Interviewer: What is the target?

Designer: Mevalonate kinase from Methanosarcinales, an enzyme of isoprenoid biosynthesis. The sequence may cover just one domain.

Interviewer: And the site?

Designer: Mostly loops, one rich in glycine and serine, bordered by helices and strands. All structures and binding effects here are computed, not measured.

Interviewer: The target sequence is: MITTCAAPGKIYLFGEHAVVYGEHAIACAVELRTRVAVKRSNDISISSNIGTTGLDFQMHPYVSSAIQKLGSPDVSIEITSRIPVGSGLGSSAAVTVATLEAINIECGLGYDKTNIAKMAHEIEQTVQGAASPTDTFVSTFGGVVEIPSRKKLDILDCGIVIGNTNKGASPKKNRTTCKTGSPT

The starting binder, a nanobody, is: QVQLVESGGGLVQAGGSLRLSCAASGLTGPFYLMGWFRQAPGKEREFVAAIARGGSTGYADSVKGRFTISRDNSKNTQYLQMNSLKPEDTAVYYCAAATRPILGGGDDLEYWGQGTQVTVSS

This is the structural model for those sequences.
């Protein structure tokens, strides 16, 4: 069983215009996503574009803190990003929420959205040492699991975190879905 | 303003060693994470090694045991010791760094050097 949640990138390159015109800036950041795939495993493993570690609060601080917050279940987590390396468009709050939610679903922990948001906020404070304006902004705008799905842009749904439990059969549109078990 | 400058690349025989250095300027505090990526012709840029401010390290499987990353926080400088080099290690090596805790999603490295060529001949 694999649960995959998608974390949209930060979309607020245009401050106040983003509030009223936020839909247009969303097109850029919202279509760029970080995916968090969780499956049960024999130990804790975190893989990303900076390698594979176990719990490592320096190399993978947000993901490690999320695992720990949820009782350190033995899970294998793979983080895959469509966000260009070095672009700065990622959102720590979004990745944290996606990680918590994917573990929550995969392990059947039963936390609701309010629980997840609270835990994500606590993790942000722990990792960063202080509340992040970006985290607060994302929460106000509808949170990462609900990056404003305003119909207005059709890409409104791009802020939606999909708790896909369909192993290897993830719905694909014009997306970049992973191939099933075909390494090479 | 912030600049990363690689040095130490070159041509080396298989089985040999090289040490890459990356010096940073324009930033007053230590980077949260520093690392190396490489890109061979026709391939995507790939992770090699990284080292966090606190000393934690990560390595690509293909280089574990052969490469060692280190850093000097007082100079914002990182080093990559590359031993037992193979022709497959031939690539342009890029120094990279981030000033904030990383997300693990690939977009966290804010600063990049221009790259230095490493060529390993058989």

How do they meet?

Designer: Numbering runs sequentially along each chain, without an antibody scheme. The binder's CDR1 and CDR2 loops meet target Q58 and M59, while CDR3 reaches target N49, Y62 and the loop around G90. Each mutant alters the incumbent, the best binder so far.

Interviewer: What is your verdict on L103T in CDR3: help, hindrance or neither?

Designer: A predicted help, so it becomes the incumbent. Threonine keeps leucine's packing against target Y62, S91, S92 and V95, dropping G90, and the backbone hydrogen bond to target N49 passes from binder G106 to G104. A smaller, partly polar side chain may suit these serine-rich surroundings.

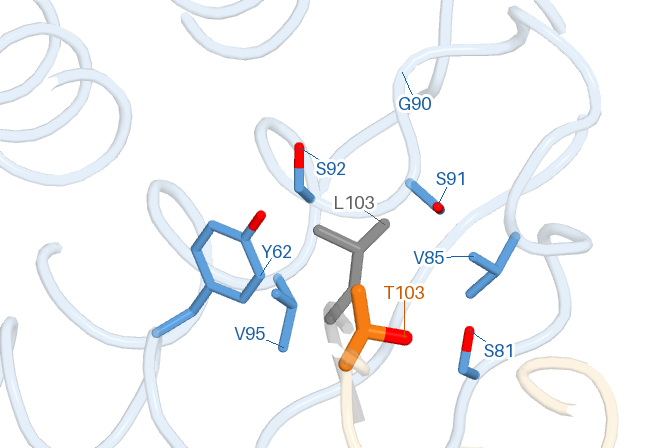
L103T beside target Y62, S91, S92 and V95, with the old side chain gray, the new orange and target residues blue. Dashes in these pictures mark polar contacts in a single prediction; a bond that most other predictions lack is treated as absent in the text.

Interviewer: Is Y32R, in CDR1, favourable?

Designer: It is predicted to be neutral, and the incumbent stays. Tyrosine hydrogen-bonds to the backbone of target Q58, whereas arginine finds no lasting partner. Binder L33 picks up target I50, so the bond seems dispensable or compensated.

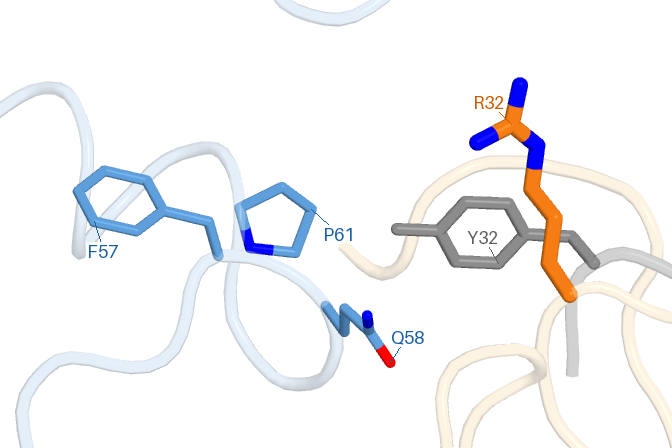
Y32R near target F57, Q58 and P61.

Interviewer: Is binding preserved, improved or reduced by I102T in CDR3?

Designer: Improved, in the prediction, and it is carried forward. Isoleucine rests on target I50; threonine instead hydrogen-bonds to the backbone of target M59. Binder D107 also bonds to target S91. These polar gains may outweigh some lost packing.

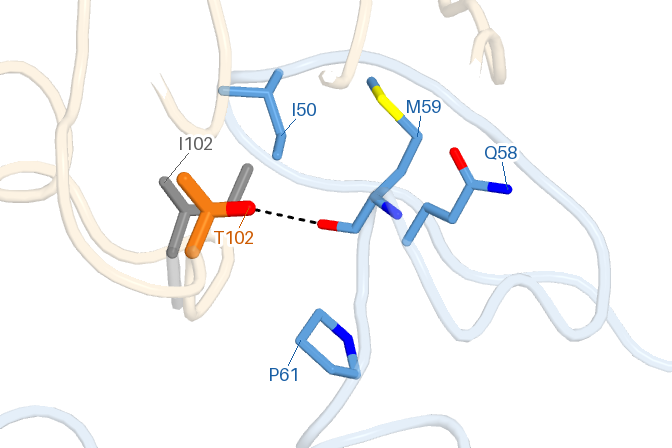
I102T among target I50, M59 and P61.

Interviewer: Would G105L, also in CDR3, bind better or worse than the incumbent?

Designer: About the same is expected, so it is not kept. Leucine retains glycine's backbone bond to target N49 and adds packing on T34 and V95. The loop gains backbone bonds to target G86 and S87, but binder S56, T102 and D107 lose other hydrogen bonds, plausibly an even trade.

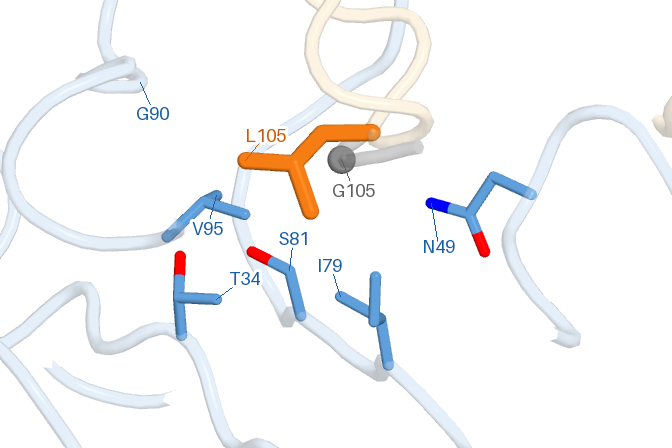
G105L with target T34, N49 and V95.

Interviewer: Is the neighbouring G104A a neutral change?

Designer: No, it is predicted to be detrimental. Glycine only grazes the target, while alanine packs on target I79 and makes a backbone bond with N49. Binder T102 and D107 lose their bonds to target M59 and S91, but that also happens with the neutral G105L. Perhaps the loop needs glycine's flexibility here.

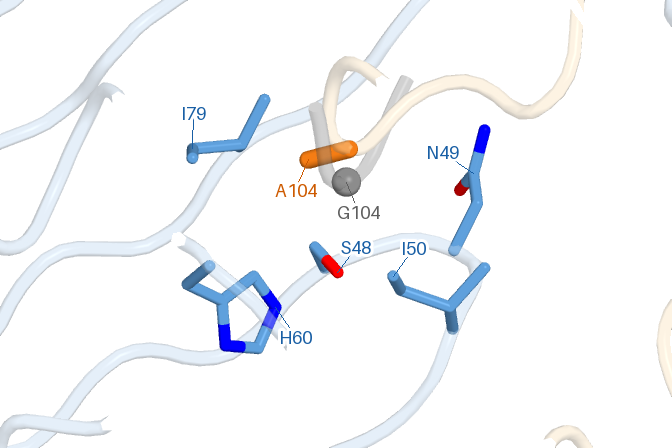
G104A near target N49 and I79.

Interviewer: Does A52S in CDR2 help or hinder?

Designer: It hinders, as modelled. Serine keeps alanine's packing on target Q58 and adds a hydrogen bond, but binder S56 loses its backbone bond to that glutamine, and D107 its bond to target S91. The hydroxyl may merely compete with an existing partner.

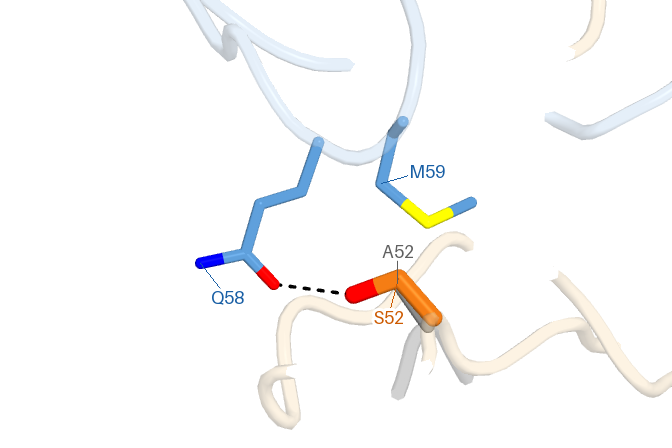
A52S beside target Q58 and M59.

Interviewer: Is P101F in CDR3 favourable?

Designer: No, the prediction is strongly unfavourable. Proline sits against target Y62 and V127, and phenylalanine extends this to P61 and Q128. The wider contact doesn't explain the drop; proline's rigid ring may be setting the loop's shape.

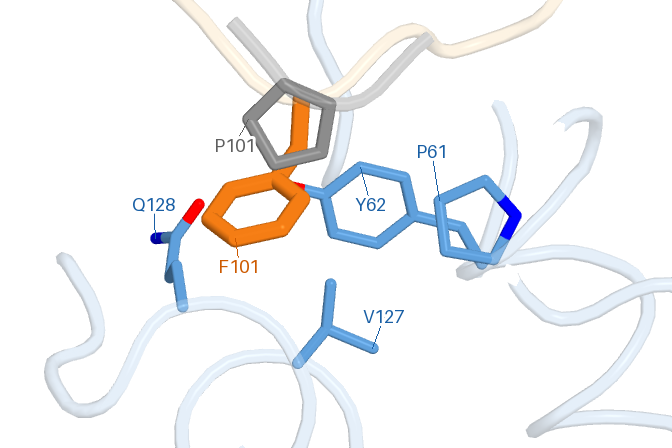
P101F with target P61, Y62, V127 and Q128.

Interviewer: Does G105F preserve, improve or reduce binding?

Designer: Predicted binding is reduced. The backbone bond to target N49 survives, and the ring adds packing on T34, I79, S81 and V95, while binder T102 loses its bond to target M59. Since leucine is tolerated, a broad, flat ring may simply fit less well.

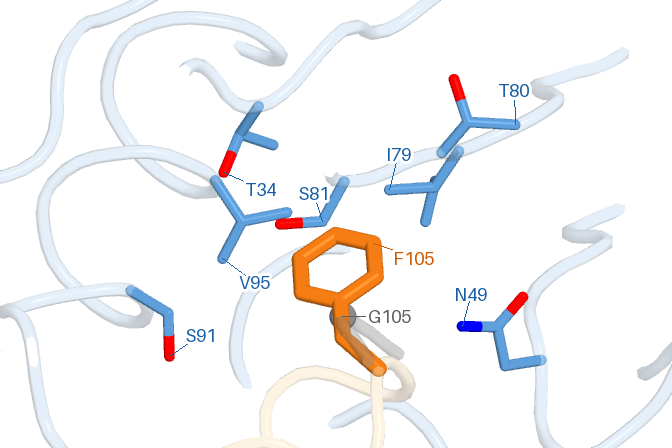
G105F against target T34, I79, S81 and V95.

Interviewer: Take G58A in CDR2 with T102L, T103P and G106A in CDR3. Better or worse than the incumbent?

Designer: Worse, by the prediction. Binder position 58 stays marginal, and L102 gives up the bond to target M59 for glancing contacts. P103 leaves target Y62 and gains V85 and S91, while A106 packs on target N49. Losing those M59 and Y62 contacts could matter, but no single replacement can be blamed.

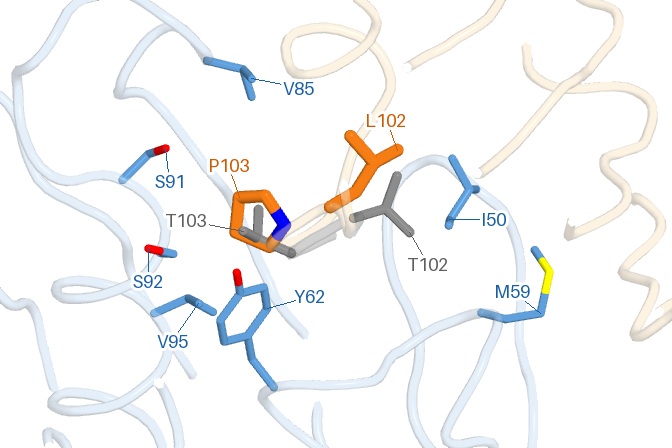
T103P and T102L among target M59, Y62, V85 and S91.

Interviewer: Is G54N in CDR2 neutral?

Designer: No, it is expected to be harmful. Glycine's backbone hydrogen-bonds to target Q58, whereas asparagine only packs against it. Binder G55 and S56 lose their bonds to Q58 too, so disruption of that network is the likely cost.

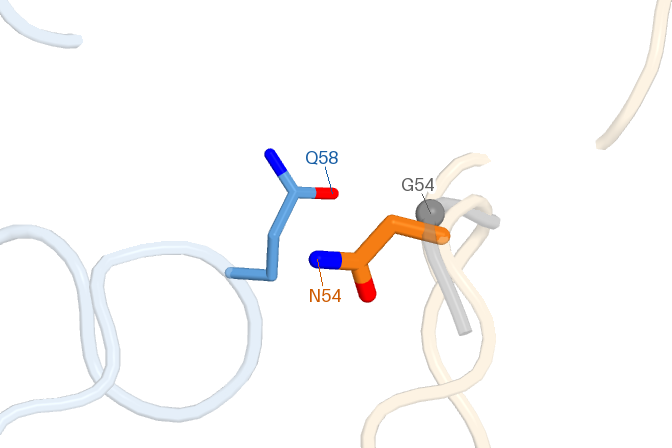
G54N beside target Q58.

Interviewer: What about G104Y: help, hindrance or neither?

Designer: A large predicted hindrance. Where glycine hardly touches, tyrosine packs on target T34, I79, S81 and V95 and makes a backbone bond to S48. But binder T103 loses target V95, and T102 its bond to M59. With alanine also worse, a side chain here seems to disturb the loop.

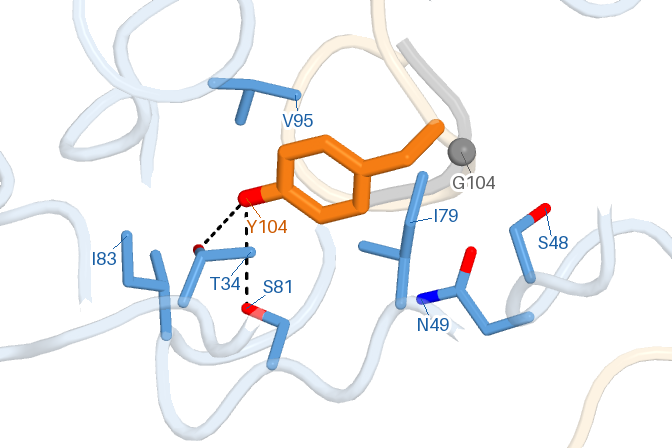
G104Y among target T34, S48, I79, S81 and V95.

Interviewer: Is L33F in CDR1, together with G58A, T102Y and T103D, favourable?

Designer: No, it is computed to be far worse, and the binder shifts on the target. F33 loses leucine's packing on target M59, A58 remains peripheral, and Y102 trades the M59 bond for packing on target I50. D103 leaves target S92 and V95 to bond with the backbone of Y62 and V63. Burying a charge may be costly, though the replacements cannot be separated.

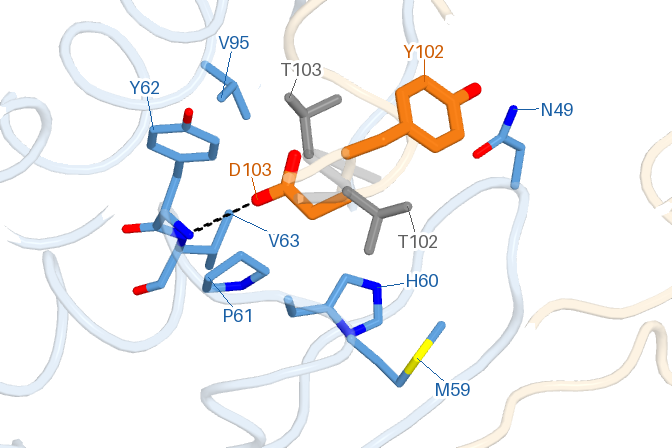
T103D and T102Y near target M59, Y62 and V63.

Interviewer: With G105H, is binding preserved, improved or reduced?

Designer: Reduced, as modelled. Histidine packs on target T34 and S81 but forfeits glycine's backbone bond to N49, and binder T102 and D107 lose hydrogen bonds too. Like phenylalanine, it suggests that aromatic rings fit poorly here.

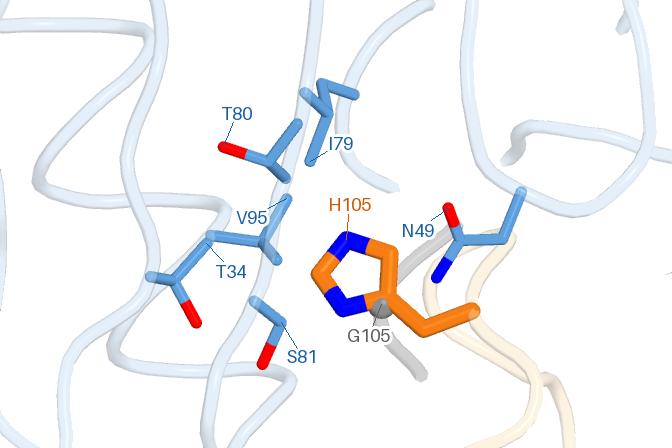
G105H near target T34, N49 and S81.

Interviewer: Would Y32L, T102P, G105L and L109F together bind better or worse?

Designer: Better, in the prediction, and all four enter the incumbent. P102 exchanges the hydrogen bond for packing on target I50, M59 and P61. L105 packs on target T34, I83, G90 and V95, its backbone now bonding with I83, while binder G104 bonds to target N49. L32 loses tyrosine's hold on target Q58, and F109, at the end of CDR3, brushes target I50 as leucine did. Proline may shape the loop to seat L105, but G105L alone is neutral and the others are not isolated, so the credit is shared.

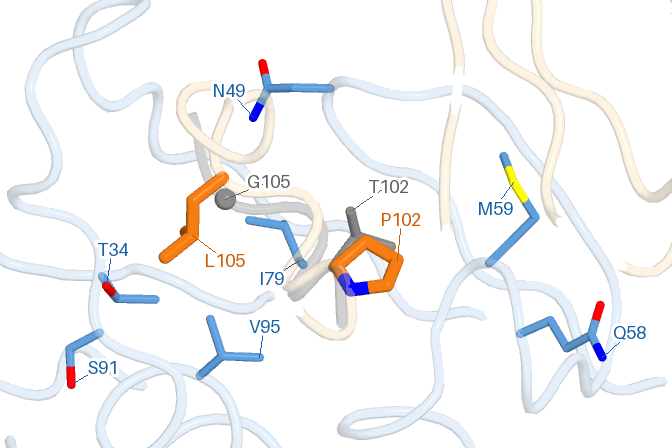
G105L and T102P with target T34, N49, M59 and V95.

Interviewer: Are R53F, T57I and Y59L around CDR2, plus L105R, neutral as a set?

Designer: No, they are predicted to be detrimental. The first three positions only skim the target before and after. R105 hydrogen-bonds to target T34 and the S91 backbone but gives up leucine's contacts with I83 and V95, and binder G104 and D107 lose bonds. A charge in this partly hydrophobic spot is a plausible cause, though unproven.

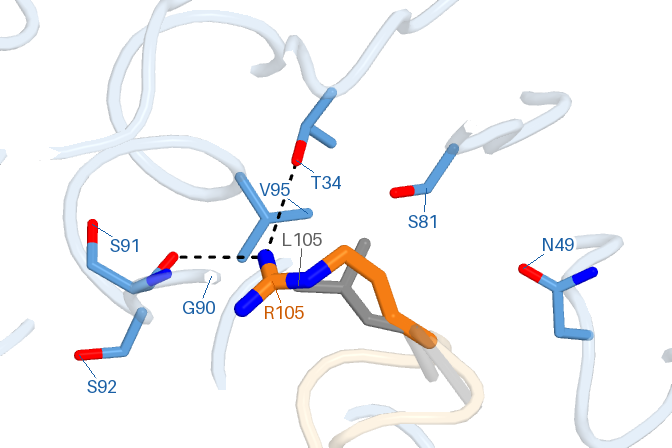
L105R among target T34, S81, G90 and S91.

Interviewer: Your verdict on the binder's G58D?

Designer: A severe hindrance, by the prediction. Glycine lies lightly against target I50, G51 and M59. Aspartate packs on target G51, T52 and T53 and bonds to the T52 backbone, but binder L105 and D107 lose their bonds to target I83 and L89. It may wedge the surfaces apart.

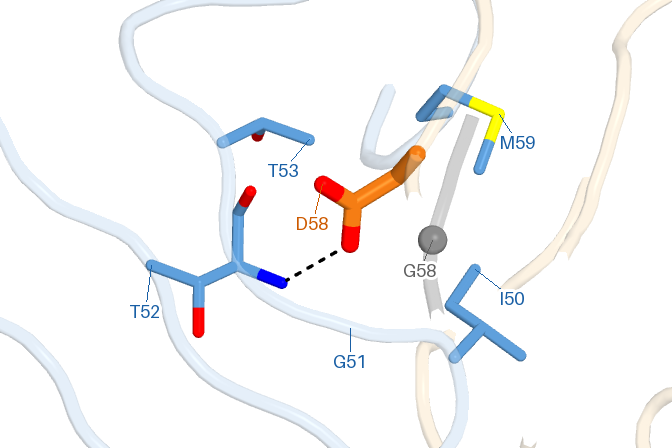
Binder G58D against target G51, T52 and T53.

Interviewer: Is G54L favourable?

Designer: It is predicted neither to help nor harm, so the incumbent stands. Leucine keeps glycine's backbone bond to target Q58 and adds packing there. Set beside asparagine in the earlier incumbent, this suggests that keeping the bond matters more than side-chain size.

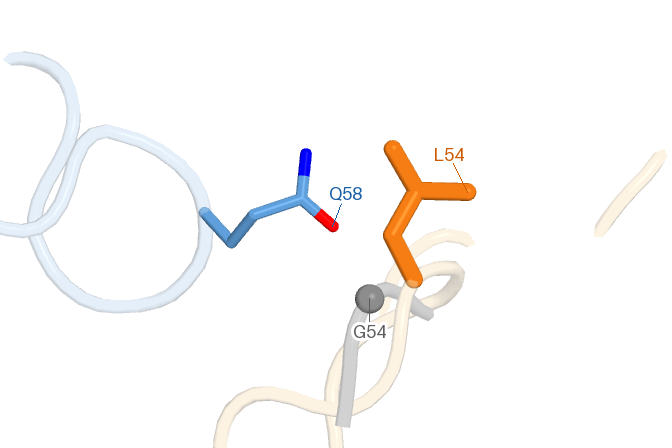
G54L beside target Q58.

Interviewer: Which design is best overall?

Designer: The one carrying Y32L, I102P, L103T, G105L and L109F relative to the start. It is predicted to bind far better, with a confidently modelled interface. Its sequence is: QVQLVESGGGLVQAGGSLRLSCAASGLTGPFLLMGWFRQAPGKEREFVAAIARGGSTGYADSVKGRFTISRDNSKNTQYLQMNSLKPEDTAVYYCAAATRPPTGLGDDFEYWGQGTQVTVSS

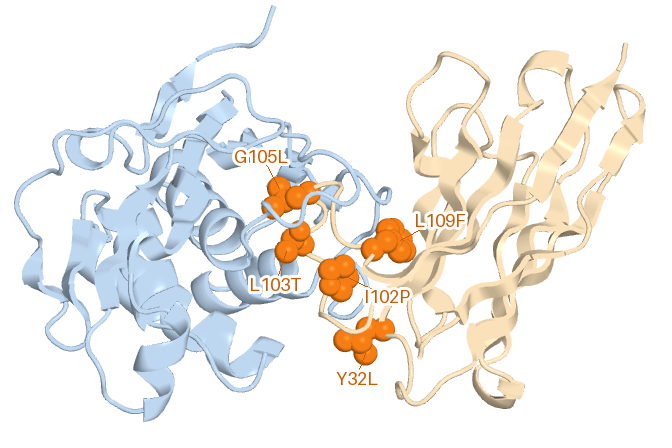
The whole final complex, target pale blue and binder pale orange, with side chains that differ from the start as orange spheres.

Interviewer: So what does this target want from a binder?

Designer: The predictions favor a CDR3 with compact, shape-setting residues: proline at 101 against target Y62 and V127, threonine at 103 by target Y62 and S92, and glycine at 104, bonding to target N49. Proline at 102 and leucine at 105 are favored as part of a combination, covering the hydrophobic patches at target I50 and M59 and at I83 and V95. Binder D107 hydrogen-bonds to the backbone of target L89 and G90.

Outside CDR3, they favor alanine at 52, an intact backbone bond from 54 to target Q58, and glycine at binder position 58. Binder L33, F47 and W112 add packing on target M59, I50 and V85 respectively, and S56 bonds to target D56. The predictions argue against aromatic rings at 101, 104 and 105, aspartate at 58, and possibly charges at 103 and 105. Above all, they warn against adding local contacts at the expense of the loops' fit.